The starting design was a 91-residue helical minibinder directed against TusB, a subunit of a bacterial sulfurtransferase complex.

Target sequence: MKTLYVVSRTPFLRKEFKTNIALADSGDAVVFIQDGVLVATRIPEDMENLIENAKNKGVKFYLLKEDLEARGLKKNWMEVVDYEGFLELLLEYERAVN

Starting design: MSHEDEEEIREELERIMEAFAEALREIRRALRKDDEDEEELVRFYLEFRRYFEDFIDFLLRVRNSSDDPEYREFVKEFIREFLRELRKRKQ

The two are predicted to dock like this:
């Protein structure tokens, strides 16, 4: 089952999405929205291995453009989607988890 | 969870989804007026953005709590309709 993991809380203060990323598998994706886009400034040290493992499995990573812009942030290596692209992700994936 | 609890939750989710669907139908009607007023488009975009986070939180909560295929398809069709209207405006 293709799952979209939606991360809306800052990765520097939250542990719950680490479980979601650890569960992600081939065909899944992670999209950072709202305060989750702070990951673009720096990947927390306790998440580096989790994110690398997910990348090696083929998990795709996205940042919401509008939330980056609202916070004056530049993207990192992750792909950027706007609101339209985010809605397309919701259609593409069979399940979305936050 | 009992069957009675699941039925009650499904009914509440359907009611909530109908309210959101009606709100978006009103937005689609406003878009279809072919209003070229840039100020109105910006106001609509800002209002959509304000509700977008609440809408996504709602979709995530309700989408994951129901196995009803008709309900899940209703949510997807709702998203498809909104995407079609946005794309029409971009062209």
């Amino acid at each position: 089952m293709k799952t979209l993991y939606v991360v809306s809380r800052t990765p520097f203060l939250r542990k719950e999405f680490k479980t979601n990323i650890a569960l992600a598998d081939s065909g899944d994706a992670v999209v950072f929205i709202q305060d989750g886009v702070l990951v673009a400034t720096r990947i927390p040290e306790d998440m580096e291995n989790l994110i690398e493992n997910a990348k090696n499995k083929g998990v795709k990573f996205y940042l919401l453009k509008e939330d980056l812009e609202a916070r004056g942030l530049k993207k990192n290596w992750m792909e950027v989607v706007d609101y339209e692209g985010f809605l397309e992700l919701l259609l593409e994936y069979e399940r979305a988890v936050n | 969870m009992s069957h009675e609890d699941e039925e009650e939750i499904r009914e509440e989710l359907e009611r909530i989804m109908e309210a959101f669907a009606e709100a978006l139908r009103e937005i689609r009607r406003a878009l279809r007026k072919d209003d070229e007023d840039e100020e109105e488009l910006v106001r609509f975009y800002l209002e959509f953005r304000r509700y977008f986070e609440d809408f996504i939180d709602f979709l995530l909560r309700v989408r994951n709590s129901s196995d009803d295929p008709e309900y899940r398809e209703f949510v997807k069709e709702f998203i498809r309709e909104f995407l079609r209207e946005l794309r029409k405006r971009k062209q």

All structures were models, and each gain, loss or retention of binding was assessed by computation rather than experiment. Below, residues belong to the binder unless labelled as the target's.

The binder lay against the target through its second and third helices. Phe52, Ile56, Ile79 and Leu83 covered a hydrophobic helical face formed by target Tyr83, Phe86, Leu87, Leu90 and Leu91. Leu60 and Arg63 reached toward the target's C-terminal segment, while Arg87 and Lys90 formed salt bridges with target Glu84. Each design was made from, and compared with, the best so far, called the incumbent.

## Design 1: L60I

Leu60, in helix 2, packed against target Val6 and Asn98. With L60I, the design ranked lower. Isoleucine kept both contacts and added target Ala96, so the local packing did not explain the decline.

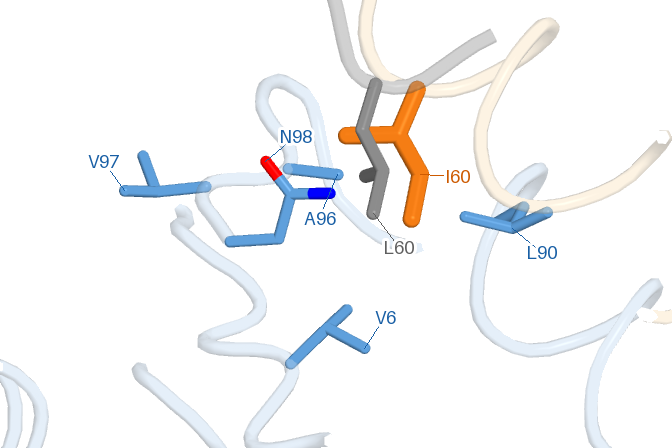
L60I beside target Val6, Ala96 and Asn98, with the old side chain gray, the new one orange and target residues blue. Dashes in these pictures mark polar contacts in a single prediction; only those that persist from model to model count as bonds in the text.

## Design 2: L59V

L59V shortened a helix 2 residue that only grazed target Leu90. The predicted effect was positive, and this became the incumbent. Valine made no steady target contact, but Lys76 gained a hydrogen bond to the backbone of target Leu91, and Leu86 packed on target Tyr83. The smaller side chain may have let helix 3 settle more favorably.

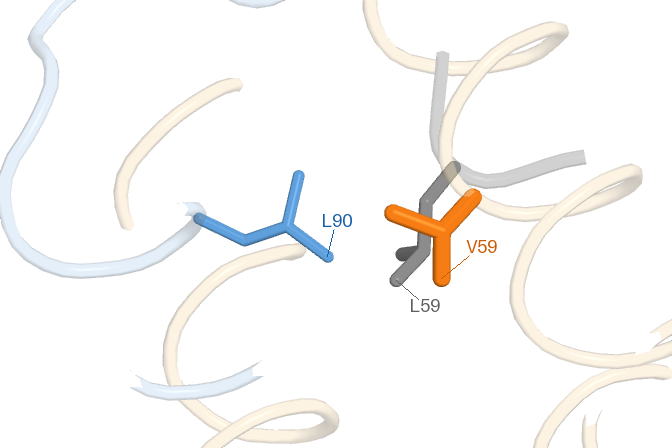
L59V near target Leu90.

## Design 3: F48Y/L86K

Phe48 and Leu86 both rested on target Tyr83, and Leu86 also touched target Leu87. After F48Y/L86K, the design was predicted to bind far worse. Tyr48 shifted to target Glu66, Lys86 formed a salt bridge with target Glu84, and Phe52 lost target Leu87. The new ion pair probably could not make up for disturbed hydrophobic packing.

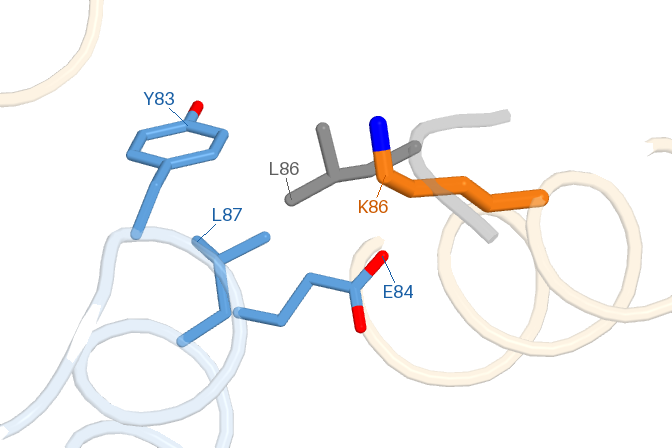
L86K with target Tyr83, Glu84 and Leu87.

## Design 4: L60I/R63S

L60I/R63S altered two helix 2 positions. Leu60 touched target Val6, Ala96 and Asn98, while Arg63 hydrogen-bonded to the backbone of target Leu90, Tyr93 and Glu94 and packed on target Arg95 and Ala96. The design ranked higher and became the incumbent.

Ile60 preserved the packing, Ser63 had no lasting contact, and Arg72 now lay against target Met1 and Arg95. Since L60I alone had been unfavorable earlier, removing Arg63 may have helped by making room for Arg72, although R63S was never tested alone.

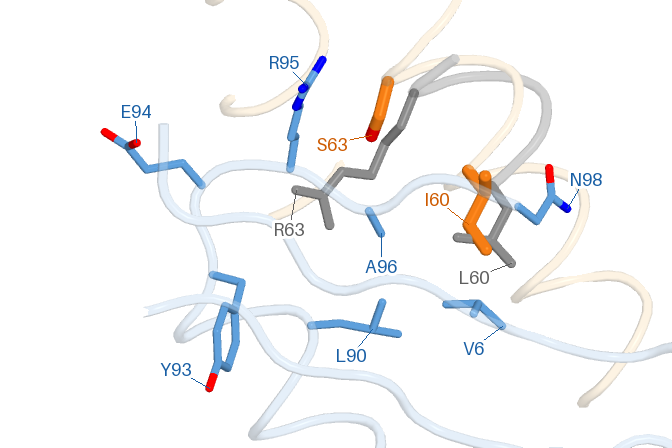
L60I/R63S with target Val6, Leu90 and Tyr93 through Ala96.

## Design 5: I56L/I60L/N64F

Ile56 packed on target Phe86, Ile60 on target Val6, Ala96 and Asn98, and Asn64 hydrogen-bonded to the target Ala96 backbone. The predicted effect of I56L/I60L/N64F was strongly negative. Leu56 kept its contact, Leu60 lost target Ala96, and Phe64 spread over target Ala96, Val97 and Asn98. A phenyl ring cannot replace an amide's hydrogen bond to a strand backbone, which may have contributed.

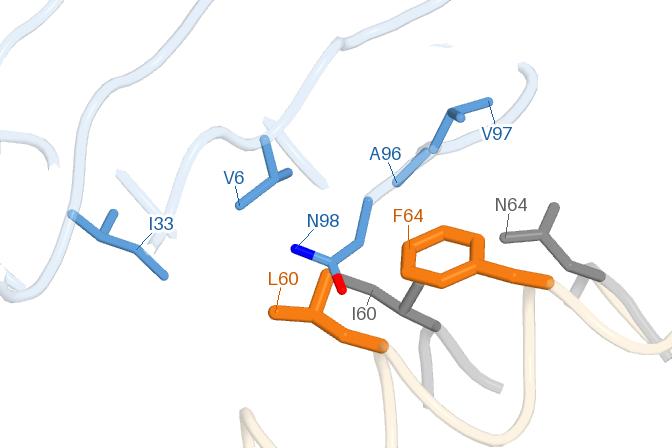
I60L/N64F with target Val6, Ala96, Val97 and Asn98.

## Design 6: R80L/L83A

In helix 3, Arg80 lay against target Leu91 and Leu83 against target Glu84 and Leu87. R80L/L83A ranked much lower. Leu80 retained its partner, but Ala83 scarcely reached either of its own, and Arg72 lost its packing. A methyl group was probably too small to cover target Leu87.

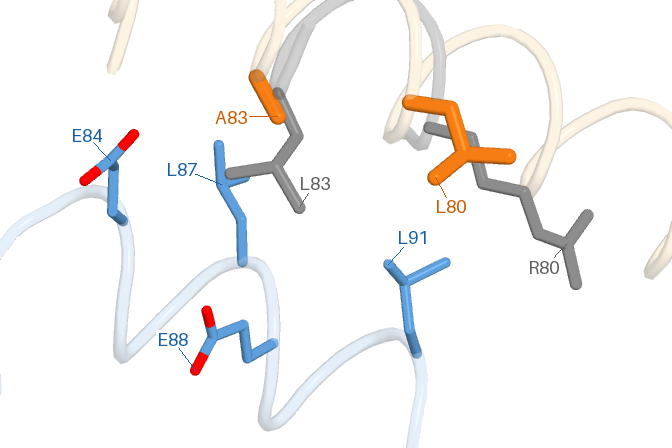
R80L/L83A with target Glu84, Leu87 and Leu91.

## Design 7: E40Q/R72H/F82V

Glu40 had no steady target contact, Arg72 packed on target Met1 and Arg95 and bonded to the target Glu94 backbone, and Phe82 touched target Leu87. With E40Q/R72H/F82V, predicted binding was worse. Gln40 stayed off the interface and Val82 kept its contact, whereas His72 only brushed target Glu94 and Arg95. Histidine's shorter reach was a plausible cause.

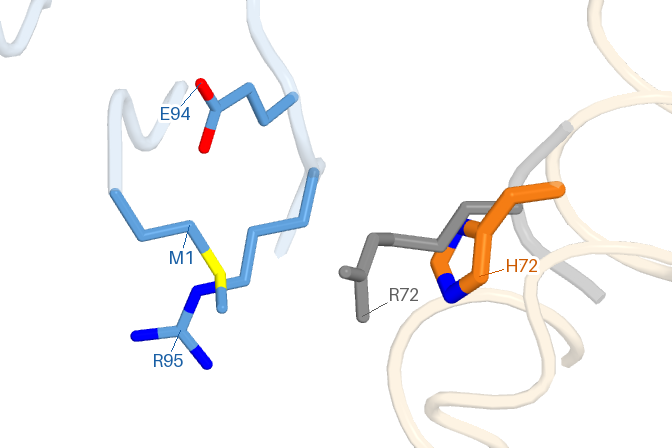
R72H with target Met1, Glu94 and Arg95.

## Design 8: K76L

Lys76 packed on target Leu91 and hydrogen-bonded to the backbone of target Leu91 and Tyr93, where the target helix ended. K76L had a large negative predicted effect, and the complex could not be modelled reliably. A helix's C-terminal end exposes carbonyl oxygens that suit lysine's positive amino group. Leucine cannot donate such bonds, so this single change likely removed an anchor.

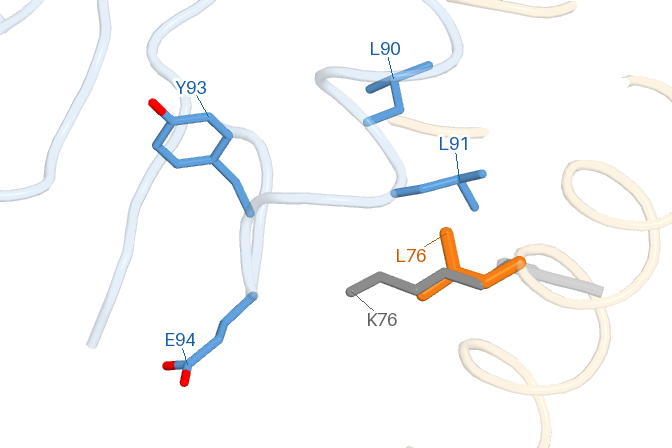
K76L with target Leu90, Leu91, Tyr93 and Glu94.

## Design 9: R49E/N64Y/R72K

R49E/N64Y/R72K replaced Arg49, which skimmed target Asp67, Ala70 and Tyr83, along with Asn64 and Arg72, which bonded to the backbone of target Ala96 and Glu94, respectively. The design ranked far below the incumbent. Glu49 sat near the like charge of target Asp67, Tyr64 packed on target Val97, and Lys72 hardly met the target. Repulsion and the lost hydrogen bonds could each have mattered.

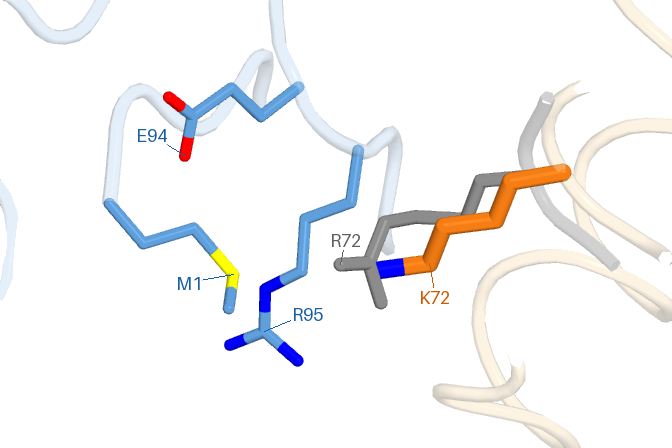
R72K with target Met1, Glu94 and Arg95.

## Design 10: L83V

Leu83 spanned target Glu84 and Leu87. The L83V design was predicted to bind worse. Valine held only target Leu87, suggesting, as alanine had, that this position needed leucine's length. Valine's lower helix propensity may have added to the cost.

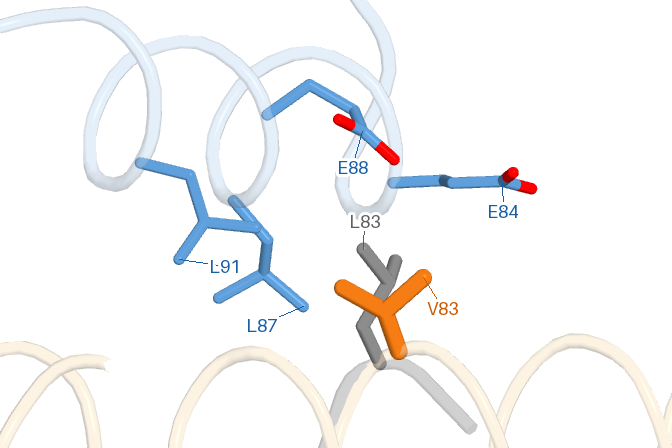
L83V with target Glu84, Leu87, Glu88 and Leu91.

## Design 11: K90N

Lys90, at the end of helix 3, made only glancing contact with target Asp82 and Glu84. K90N ranked lower. Asparagine hydrogen-bonded to target Glu84, but in this background a neutral amide may have been worth less than a positive charge near two acids.

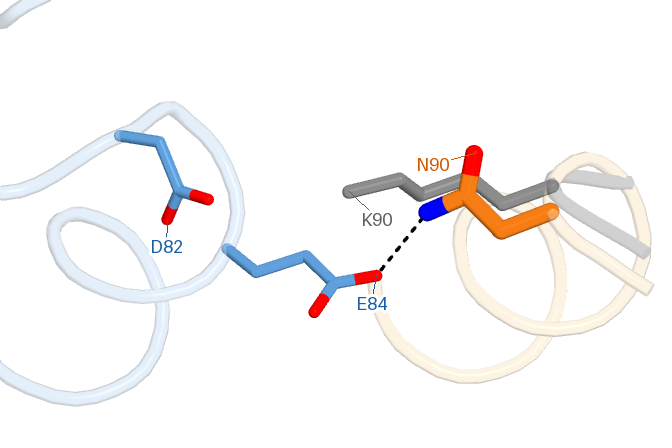
K90N with target Asp82 and Glu84.

## Design 12: D57Y/R72L

Asp57 had no regular partner on the target, while Arg72 engaged target Met1, Glu94 and Arg95. For D57Y/R72L, the predicted effect was strongly negative. Tyr57 packed on and hydrogen-bonded to target Gln34, but Leu72 kept only a faint contact with target Glu94. Losing arginine's reach and hydrogen bonding may have outweighed the additions.

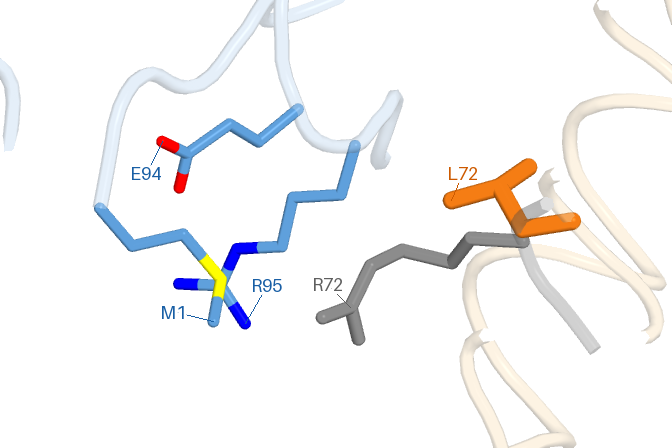
R72L with target Met1, Glu94 and Arg95.

## Design 13: I79L/L86W/K90A

Ile79 packed on target Leu87, Leu90 and Leu91, Leu86 touched target Tyr83 and Glu84, and Lys90 lay loosely by target Asp82 and Glu84. I79L/L86W/K90A was predicted to bind much worse. Trp86 kept both partners, Ala90 had none, and Leu79 lost target Leu87. Isoleucine's branching may have fitted the leucine cluster better, though the changes could not be separated.

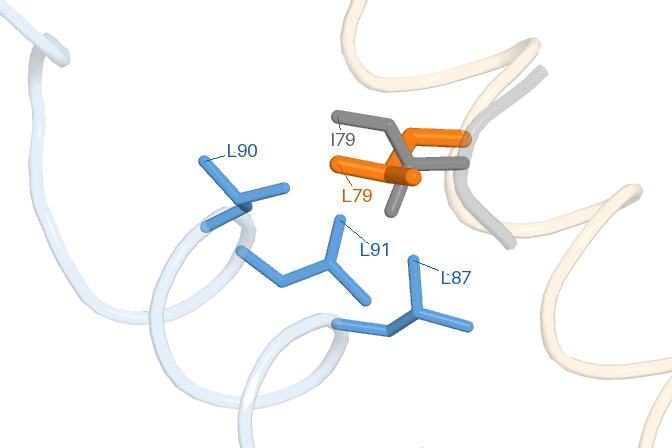
I79L with target Leu87, Leu90 and Leu91.

## Design 14: R72M/K76W/K90R

Arg72 and Lys76 supplied hydrogen bonds to the target backbone around Leu91 to Glu94, and Lys90 bordered target Asp82 and Glu84. R72M/K76W/K90R ranked far lower and yielded no dependable binding mode. This was consistent with the K76L result, as position 76 again lost its amino group, but the other changes may have contributed.

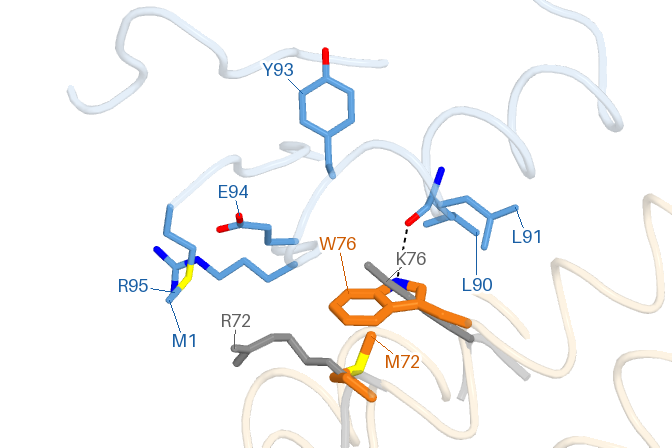
R72M/K76W with target Met1, Leu91, Tyr93, Glu94 and Arg95.

## Design 15: I60V/N64L

Ile60 sat on target Val6, Ala96 and Asn98, and Asn64 bonded to the target Ala96 backbone. The predicted effect of I60V/N64L was negative. Val60 added target Val97, Leu64 packed on target Leu90 and Ala96, and the main chain at positions 64 and 65 bonded to target Ala96. Arg72 lost target Met1, but the contacts offered no clear explanation.

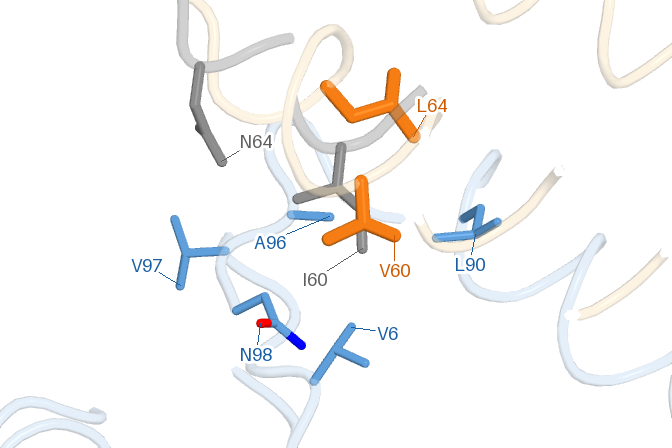
I60V/N64L with target Val6, Leu90, Ala96, Val97 and Asn98.

## Design 16: F48A/E70A

Phe48 packed on target Tyr83, whereas Glu70, in helix 3, had no steady target contact. F48A/E70A was predicted to bind better and became the incumbent. Neither alanine engaged the target, and Arg72 lost target Met1, so the contacts did not account for the gain. The ring at position 48 appeared dispensable.

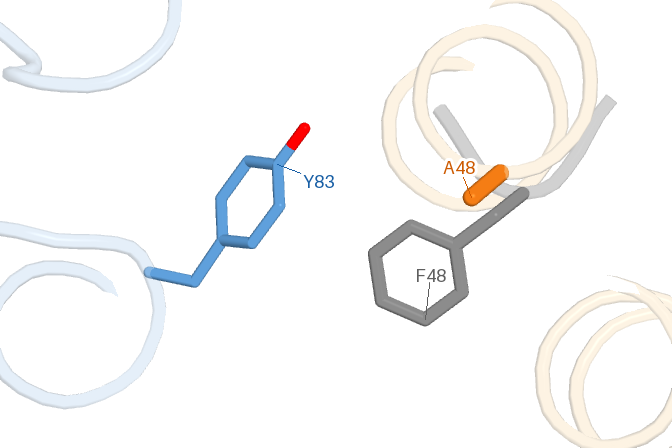
F48A beside target Tyr83.

## Design 17: E53G/F82V/K90N

Glu53 packed on target Gln34 close to the like charge of target Asp67, Phe82 touched target Leu87, and Lys90 now formed a salt bridge with target Glu84. E53G/F82V/K90N ranked higher and took over as the incumbent.

Gly53 and Val82 barely reached the target and Asn90 had no steady contact, but Ile60 gained packing on target Asn98 and Lys76 a bond to the target Glu94 backbone. F82V and K90N had each appeared in lower-ranked designs, so relief of repulsion by E53G was a plausible, though unisolated, explanation.

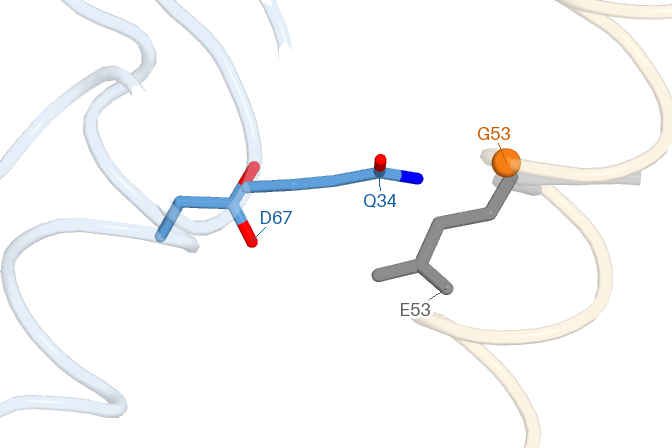
E53G with target Gln34 and Asp67.

## Design 18: L24A/F55W/I79L

Leu24, in helix 1, grazed target Tyr83, Phe55 packed on target Leu87, and Ile79 met target Leu87, Leu90 and Leu91. With L24A/F55W/I79L, the design ranked much lower. Trp55 kept its contact, but Ala24 and Phe20 were both off target Tyr83, and Leu79 again lost target Leu87. Thinner coverage of the hydrophobic face was the likely cost.

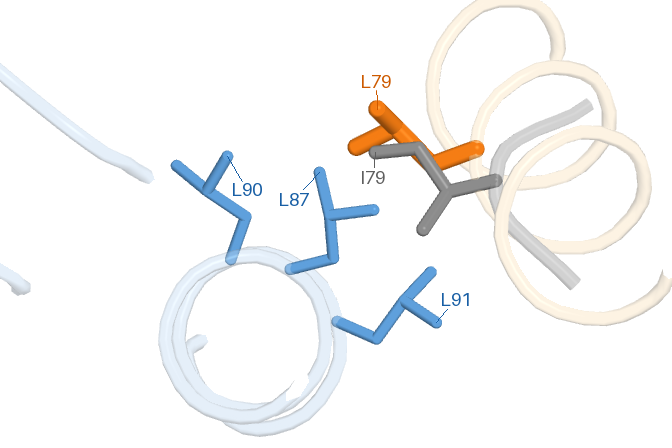
I79L with target Leu87, Leu90 and Leu91.

## Design 19: F52L/N64D/R80G

Phe52 bridged target Tyr83, Phe86 and Leu87, Asn64 bonded to the target Ala96 backbone, and Arg80 rested on target Leu91. F52L/N64D/R80G was predicted to bind far worse, and no reliable arrangement of the complex emerged. Losing a central aromatic ring, an amide donor or helix stability through glycine could each have been responsible.

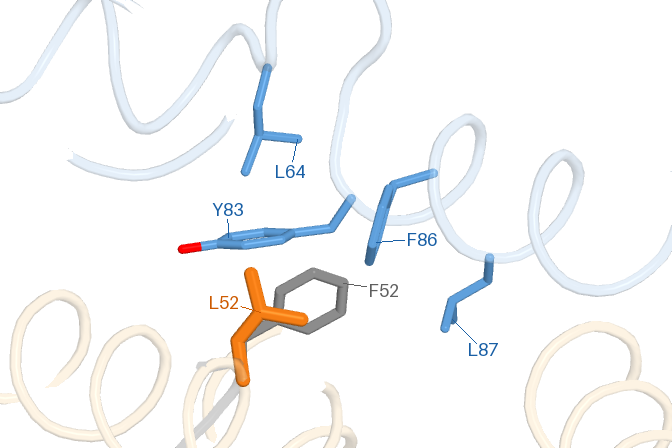
F52L with target Leu64, Tyr83, Phe86 and Leu87.

## The resulting binder

Design 17 was the overall best. It carried F48A/E53G/L59V/L60I/R63S/E70A/F82V/K90N, ranked far above the starting design and had a confidently predicted interface.

Final design: MSHEDEEEIREELERIMEAFAEALREIRRALRKDDEDEEELVRFYLEARRYFGDFIDFVIRVSNSSDDPAYREFVKEFIREVLRELRKRNQ

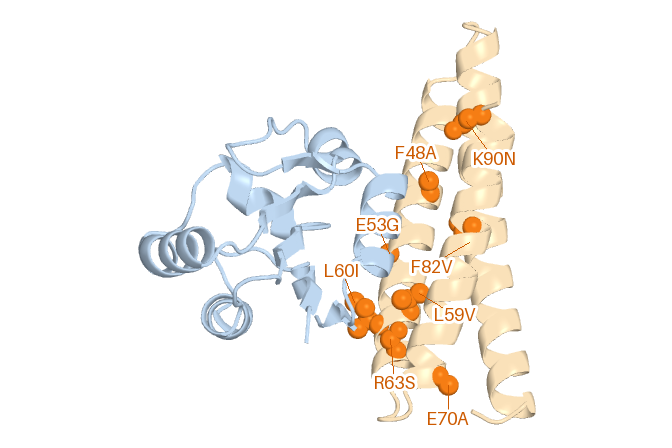
The final complex, with the target pale blue, the binder pale orange and side chains differing from the start as orange spheres.

The predictions favored close hydrophobic coverage of the target helix from Tyr83 to Leu91, provided by aromatic Phe20, Phe52 and Phe55 and aliphatic Ile56, Ile79 and Leu83. Ile60 extended this packing to target Val6 and Ala96. At the rim, they favored donors to the target backbone, above all Lys76, along with Arg72 and Asn64, while Arg87 paired with target Glu84 and Glu88.

Smaller residues at positions 48, 53, 59 and 63 accompanied gains, although only L59V was isolated. The predictions argued against replacing the backbone donors with hydrophobic residues or shortening Leu83 and, less directly, against leucine at position 79 or acidic side chains near target Asp67.